# Fitting a minibinder to a TfoX N-terminal domain-containing protein

How does a small helical protein grip a surface that is partly oily and partly charged? This site on a TfoX N-terminal domain-containing protein mixes methionines and aromatic rings with lysines, arginines and loop backbone. A binder has to cover nonpolar surface while compensating any polar groups it takes out of water.

Everything said here about structure and binding comes from computed models, not measurements.

The target sequence: MTDTPQLTDGPEPAEVPDPAGRYQEIAAELAPHGATPAQMFGMPCLKDANGKAFLGLHRGELVCRLGRDTPAFAEALHLPDAHLFDPAGGRPMKDWVCLPAGSAGHWDNFAEAAFRSPR

The starting minibinder, 93 residues long: SLSPKQQEKQDVINEAIEKIAEKRIKDEVKKGKILEDEAELGIGIMVYLYKRQVSVMTMEQIVEVLKQAFKKYDIDGSDKDFLKKLEKVLLSN

Backbone model:
């Protein structure tokens, strides 16, 4: 007798975002509009039509070049645990906002804003 | 958490890494491999990468690889006093 019922739902673990999966969905959505996947020293990023990076994934967080004087920049910084991108530690990048995975539901809006941001 | 001695060592390591990353990215910009207005992004990512790489090394290994990088990127001639400080701080106990 090999009929094994499968347990489907024990107590569901706390929701855990899939940052890489969410990032890949956003990349696929922007690709027809001219966003090109690239790498910057192992960091996945998207480049615009001018070859300039505007979006990346760093340690499971979305990194967006929003421009410090834009409404989207101000909105992004109000999200929980949002902060300036500072991969070096102590050298925050003034035009780039880092959005933790807990805000992944907002990532598509800010990725779109970053893509459309002037450079 | 780090003791004051370990923090001094980490600060010197971080400074060395920043010097290497800045010089390497400057060279990449001169070669046209990185756009000039992307230099700051490149430096930041490179510093992060180097910090991860040295975090699994002994102090002796760290001194060796940082000195090799200073030579490779032609920094050792312009910052000899820093290399002496690096060796002294990292190898002292």
């Amino acid at each position: 007798m090999t009929d094994t019922p499968q347990l489907t739902d024990g107590p569901e673990p706390a929701e855990v975002p899939d940052p890489a999966g969410r990032y890949q969905e956003i990349a696929a959505e922007l690709a027809p509009h001219g966003a090109t996947p690239a790498q910057m020293f192992g960091m996945p990023c998207l480049k615009d039509a001018n070859g300039k990076a505007f979006l990346g994934l760093h340690r499971g967080e979305l990194v967006c070049r929003l421009g410090r004087d834009t409404p989207a920049f101000a909105e992004a910084l109000h999200l929980p645990d949002a902060h300036l991108f500072d991969p070096a530690g102590g050298r925050p990048m003034k035009d780039w906002v880092c959005l933790p995975a807990g805000s992944a539901g907002h990532w598509d809006n800010f990725a779109e804003a970053a893509f459309r941001s002037p450079r | 958490s780090l003791s004051p001695k370990q923090q001094e060592k980490q600060d010197v390591i971080n400074e060395a890494i920043e010097k290497i990353a800045e010089k390497r990215i400057k060279d990449e910009v001169k070669k046209g491999k990185i756009l000039e207005d992307e230099a700051e992004l490149g430096i930041g990512i490179m510093v992060y990468l180097y910090k991860r790489q040295v975090s699994v090394m002994t102090m002796e290994q760290i001194v060796e690889v940082l000195k090799q990088a200073f030579k490779k990127y032609d920094i050792d001639g312009s910052d000899k006093d820093f290399l002496k400080k690096l060796e002294k701080v990292l190898l002292s106990n």

Each design changes the binder and is compared with the working design, the best one so far.

## Glutamate 18 to proline and glutamate 38 to lysine

Binder Glu18, in helix 1, forms a salt bridge with target Arg91, while Glu38, in helix 2, hydrogen-bonds to the backbone of target Ala53. With both changed, predicted affinity is far lower, and no reliable binding arrangement emerges. Proline may disrupt the helix and lysine may not suit the backbone contact, but their effects cannot be separated.

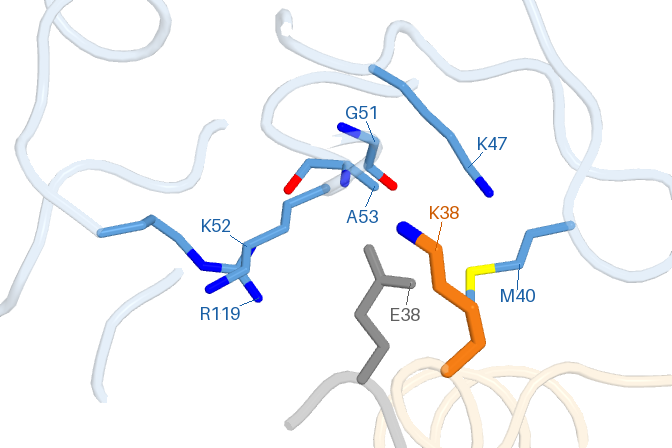
Glutamate 38 (gray) to lysine (orange), overlaid on the earlier pose, with target Lys47, Lys52 and Ala53 in blue. These views use one predicted model apiece and draw its polar contacts as dashes; a bond that most other predictions lack is treated as absent in the text.

## Glutamate 38 to phenylalanine

Here only Glu38, the binder's link to target Ala53, changes. Predicted affinity decreases sharply, and the binder cannot be placed with confidence. Phenylalanine's side chain cannot make that hydrogen bond, and its ring may also be too bulky.

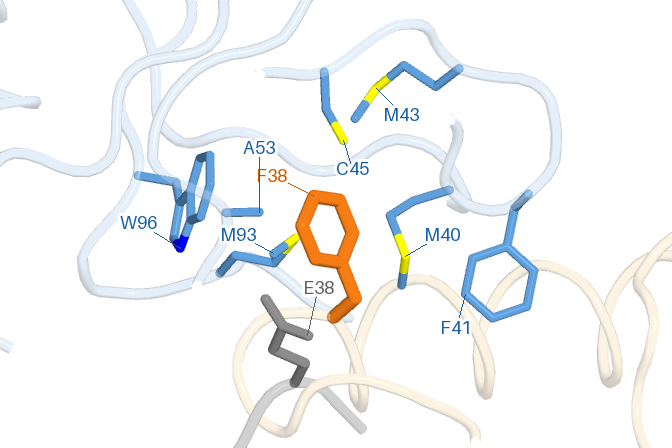
Glutamate 38 to phenylalanine, with target Met40, Ala53 and Trp96.

## Aspartate 37 to lysine

Binder Asp37, in helix 2, forms salt bridges with target Lys52 and Arg119. Reversing its charge is expected to hurt. The new lysine lies close to target Lys52, so repulsion probably replaces attraction.

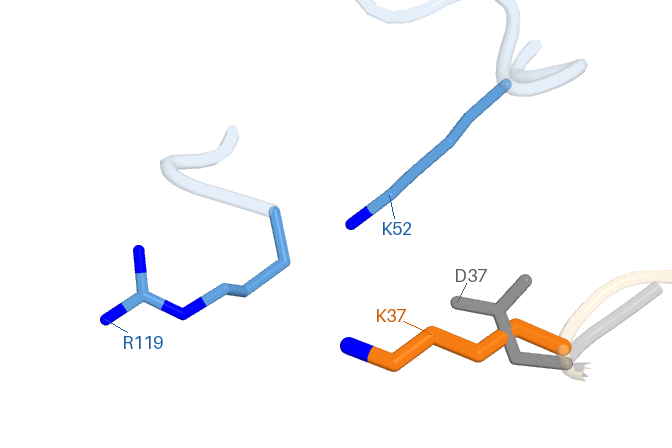
Aspartate 37 to lysine, beside target Lys52 and Arg119.

## Valine 12 to isoleucine

Binder Val12, in helix 1, has no consistent contact with the target. With isoleucine, predicted affinity is about the same. The new residue also stays off the interface, which likely explains the tie, and the start remains the working design.

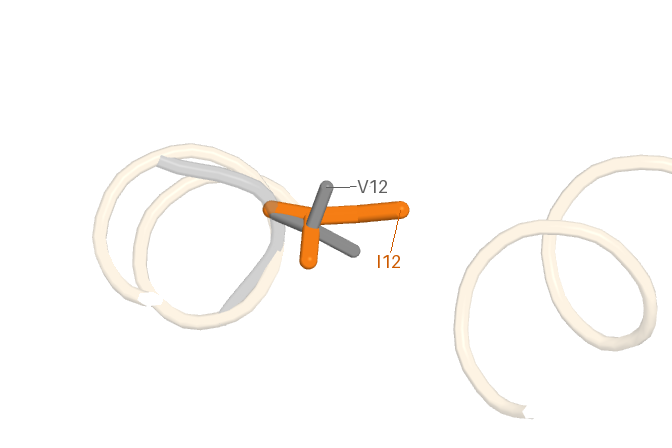
Valine 12 to isoleucine, with no target residue near enough to draw.

## Methionine 46 to leucine

Binder Met46, in helix 2, rests against target Phe41. Leucine is superior by the score and is carried forward. It touches the same ring, so the contacts alone do not explain the gain. Its less flexible side chain may give up less freedom on binding.

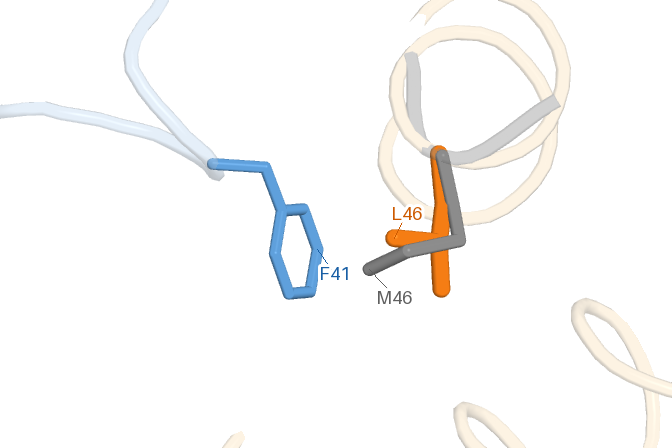
Methionine 46 to leucine, against target Phe41.

## Glutamate 38 to leucine and glutamate 40 to phenylalanine

In the working design, Glu38 touches target Met40 and Lys52 while bonding to Ala53, and binder Glu40 lies against target Met93. Making both nonpolar leaves predicted affinity much lower, with no dependable pose. The result fits a need for hydrogen bonding at position 38, though the other change may contribute.

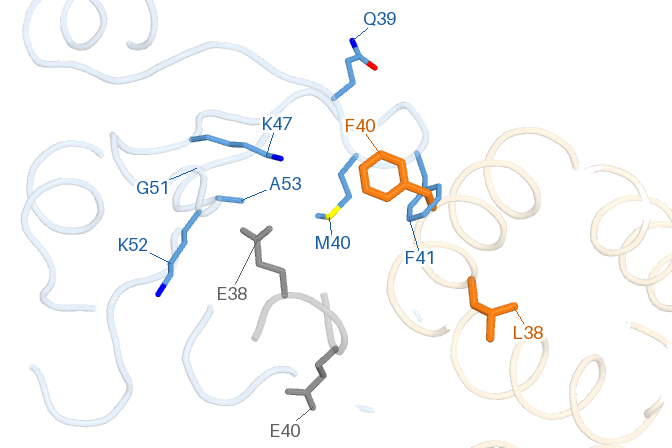
Glutamate 38 to leucine and glutamate 40 to phenylalanine, overlaid on the earlier pose near target Met40, Lys52 and Ala53.

## Glutamate 38 to tyrosine and glutamate 40 to valine

The same binder glutamates, facing target Ala53 and Met93, now become an aromatic and a small branched residue. This design is far inferior by the score, and its placement is uncertain. Tyrosine can hydrogen-bond, but its ring may hold the hydroxyl out of position. Valine's low helix propensity could add to the cost.

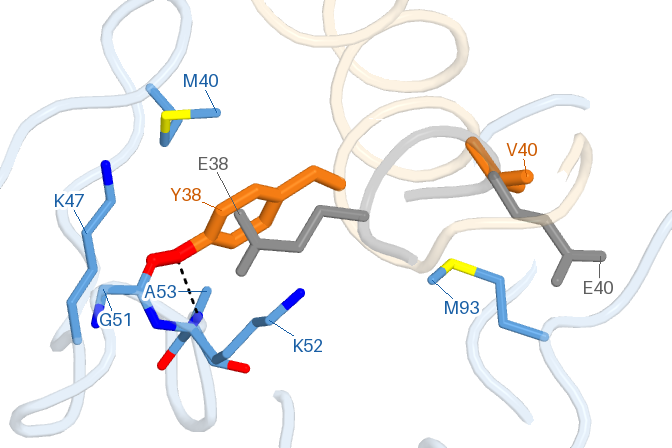
Glutamate 38 to tyrosine and glutamate 40 to valine, with target Met40, Ala53 and Met93.

## Aspartate 37 to tryptophan and leucine 41 to valine

Binder Asp37 pairs with target Lys52, and binder Leu41 sits among target Met40, Phe85, Met93 and Trp96. Together the changes are expected to hurt badly.

Tryptophan touches target Lys52, Ala53 and Arg65 but cannot form a salt bridge, and valine no longer reaches Phe85. Binder Glu38 also loses its backbone hydrogen bond. These losses apparently outweigh gains elsewhere, including a salt bridge from binder Arg24 to target Asp9.

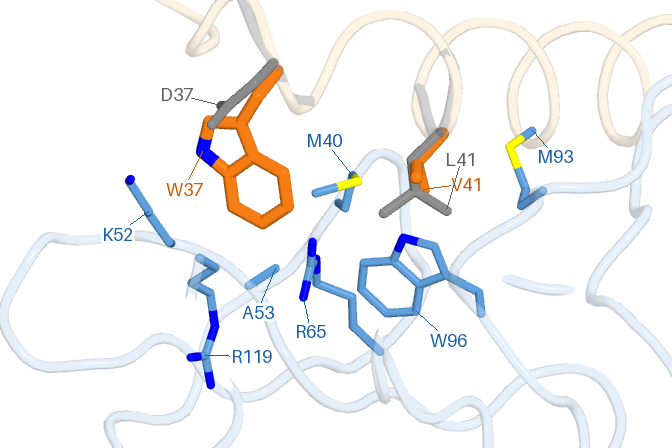
Aspartate 37 to tryptophan and leucine 41 to valine, with target Lys52, Arg65, Met93 and Trp96.

## Isoleucine 25 to leucine and leucine 46 to phenylalanine

Binder Ile25 and Leu46 meet target Phe41 from helices 1 and 2. Predicted affinity decreases steeply when both change. The replacements still touch that ring, but binder Ile34 loses it, Leu41 leaves target Trp96, and Glu38 loses its bond to target Ala53. Altered bulk around the ring may push neighboring contacts out of alignment.

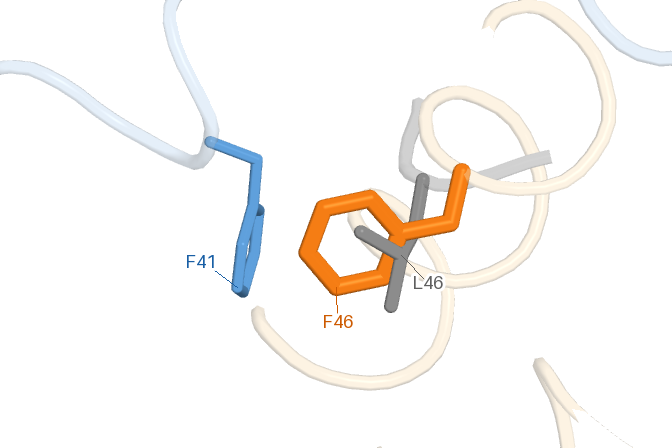
Leucine 46 to phenylalanine, next to target Phe41.

## Isoleucine 45 to valine

Binder Ile45, in helix 2, contacts target Met40 and Met43. Shortening it leaves predicted affinity essentially unchanged, and the change is not kept. Valine touches target Met43 and Phe85, plausibly an even trade of nonpolar contacts.

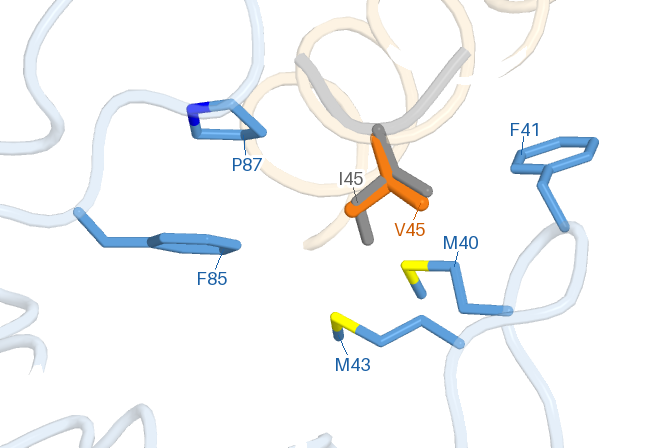
Isoleucine 45 to valine, among target Met40, Met43 and Phe85.

## Glutamate 22 to arginine

Binder Glu22, in helix 1, forms a salt bridge with target Arg91. The charge reversal is roughly level by the score, so glutamate stays. Arginine puts a like charge near Arg91, while binder Ile45 gains contact with target Phe41. The original bridge may be worth little, as is common for charge pairs exposed to water.

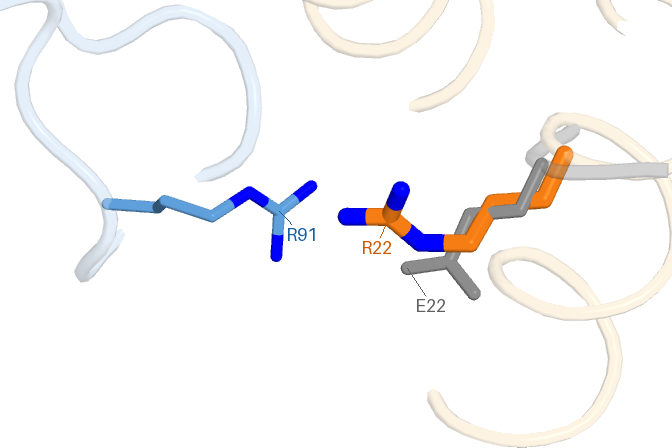
Glutamate 22 to arginine, near target Arg91.

## Tyrosine 48 to threonine and lysine 51 to histidine

Farther along helix 2, Tyr48 lies against target His58, Arg59 and Pro87, and binder Lys51 hydrogen-bonds to the backbone of target Ala88. Predicted affinity is far lower for this pair.

Threonine keeps tyrosine's partners and bonds to the Pro87 backbone, but histidine makes no lasting contact, and binder Arg52 ends up near target Arg59. The missing tyrosine ring, the lost lysine bond and the like charges could each contribute.

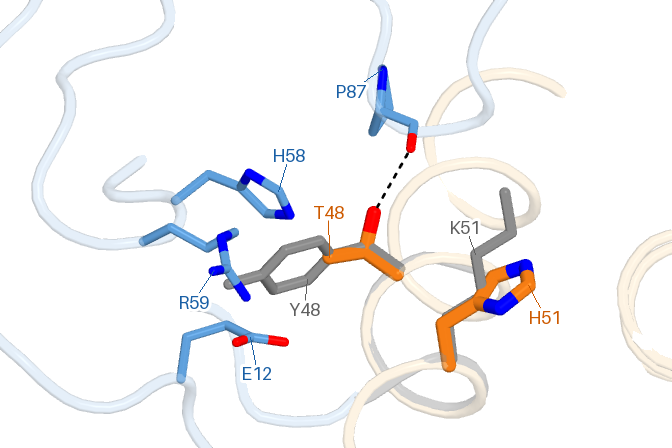
Tyrosine 48 to threonine and lysine 51 to histidine, with target His58, Arg59 and Pro87.

## Isoleucine 43 to phenylalanine and lysine 88 to arginine

Binder Ile43, in helix 2, only grazes target Arg91, and binder Lys88, in helix 4, is off the interface. Predicted affinity increases, and both changes join the working design.

Phe43 now lies against target Arg91, whose salt bridge with binder Glu22 disappears. Binder Arg88 makes no regular target contact. Aromatic rings pair well with arginine, making phenylalanine a plausible source of the gain, though neither change is tested alone.

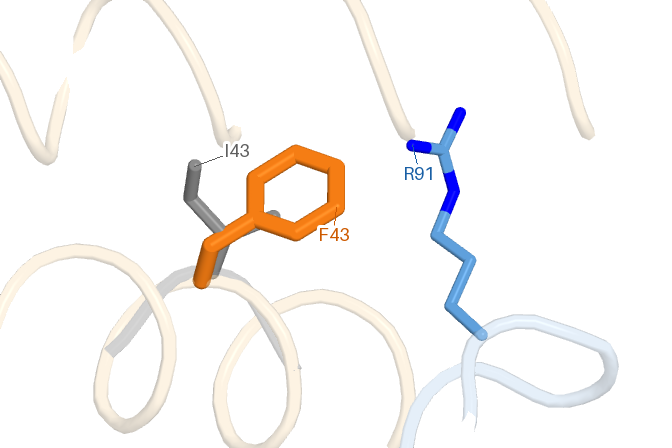
Isoleucine 43 to phenylalanine, beside target Arg91.

## Arginine 24 to alanine and glutamate 38 to asparagine

Binder Arg24, in helix 1, touches target Phe41, while binder Glu38 touches target Lys52 and bonds to Ala53. The combination is expected to help, and both changes are kept.

Ala24 leaves the interface. Asn38 contacts target Met40 and hydrogen-bonds to the backbone of Gly51 and Ala53, while binder Asp37 switches its salt bridge from target Lys52 to Arg65. An amide can both donate and accept hydrogen bonds, which may suit this loop, but alanine's share of the gain is unknown.

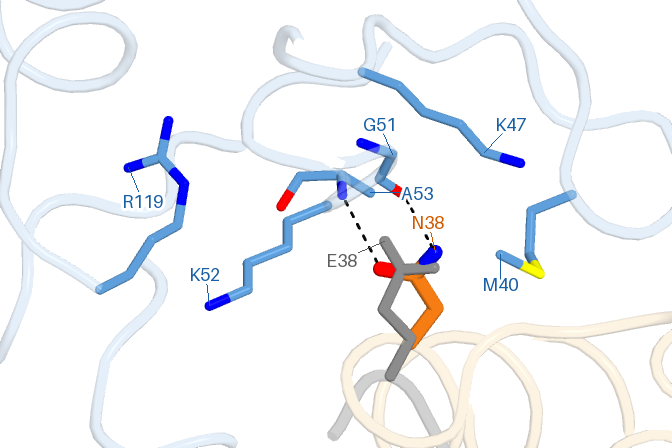
Glutamate 38 to asparagine, with target Met40, Gly51 and Ala53.

## Glutamate 40 to tryptophan

Binder Glu40 leans on target Met93. With tryptophan there, predicted affinity is much lower. The ring reaches target Met40 as well as Met93, but the binder shifts, and its Asn38 and Leu41 lose Met40. Tryptophan seems to make room for itself at its neighbors' expense.

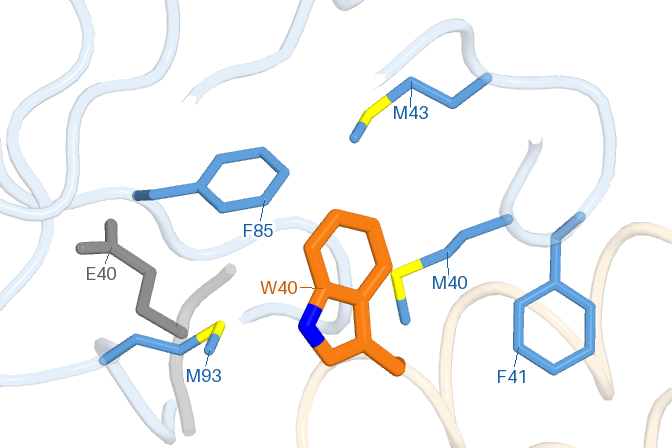
Glutamate 40 to tryptophan, with the old binder overlaid on the new pose near target Met40 and Met93.

## Glycine 44 to tryptophan and isoleucine 45 to tyrosine

Binder Gly44 just brushes target Pro87 and Ala88, and binder Ile45 now contacts target Met43, Phe85 and Pro87. Enlarging both gives a design that is inferior by the score.

Tryptophan reaches target Ala88, Arg91 and Met93, and tyrosine hydrogen-bonds to target His58. However, binder Glu18 and Phe43 no longer rest against Arg91, suggesting that the added bulk displaces useful contacts.

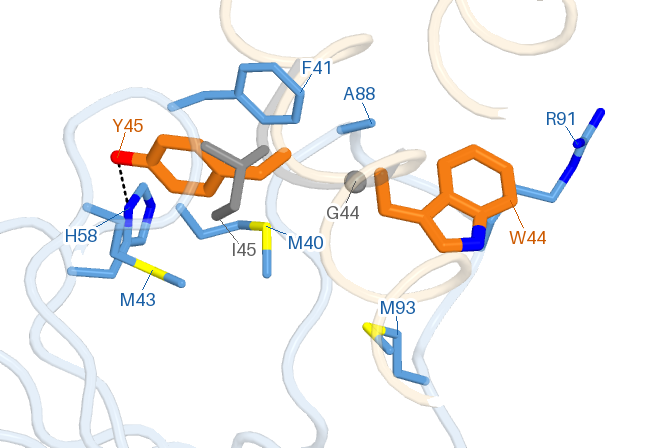
Glycine 44 to tryptophan and isoleucine 45 to tyrosine, with target His58, Ala88 and Arg91.

## Glycine 44 to tryptophan and tyrosine 48 to histidine

The same glycine change now accompanies one at binder Tyr48, which meets target His58, Arg59 and Pro87. Predicted affinity decreases. Histidine bonds to the Pro87 backbone but loses Arg59, and binder Glu18 and Phe43 again lose their packing against target Arg91. The repetition points toward tryptophan without isolating it.

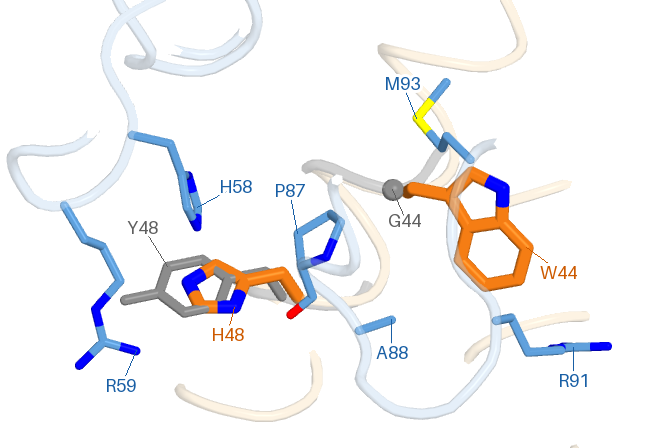
Glycine 44 to tryptophan and tyrosine 48 to histidine, with target His58, Pro87 and Arg91.

## The resulting design

The best design combines methionine 46 to leucine, isoleucine 43 to phenylalanine, lysine 88 to arginine, arginine 24 to alanine and glutamate 38 to asparagine. Its predicted affinity is far higher than the start's, and its interface is modelled with confidence.

Its sequence: SLSPKQQEKQDVINEAIEKIAEKAIKDEVKKGKILEDNAELGFGILVYLYKRQVSVMTMEQIVEVLKQAFKKYDIDGSDKDFLKKLERVLLSN

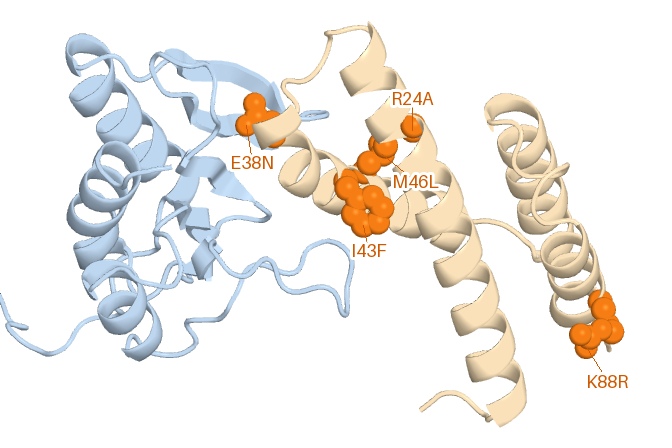
The final complex, with the target pale blue, the binder pale orange and the changed side chains as orange spheres.

## What this target wants

The predictions favor an interface carried by binder helix 2, with medium-sized nonpolar side chains at its center. Leu41 sits among the target's methionines, Phe85 and Trp96, and position 45 accepts isoleucine or valine. Leucine is preferred at 46, where it joins binder Ile25, Ile34 and Leu49 around target Phe41.

Around that center, they favor a negative charge at binder position 37 and a side chain at 38 that hydrogen-bonds to the target's loop backbone, asparagine in the best design. That design also sets Phe43 against target Arg91, Tyr48 against target His58, Arg59 and Pro87, and Lys51 at the backbone of target Ala88.

The predictions argue against lysine at binder position 37, phenylalanine at 38 and tryptophan at 40. Paired changes also cast doubt on leucine, tyrosine or lysine at 38, large rings at 44 and 46, and smaller residues at 41 and 48. Extra bulk is expected to help only where it leaves the central packing and backbone hydrogen bonds in place.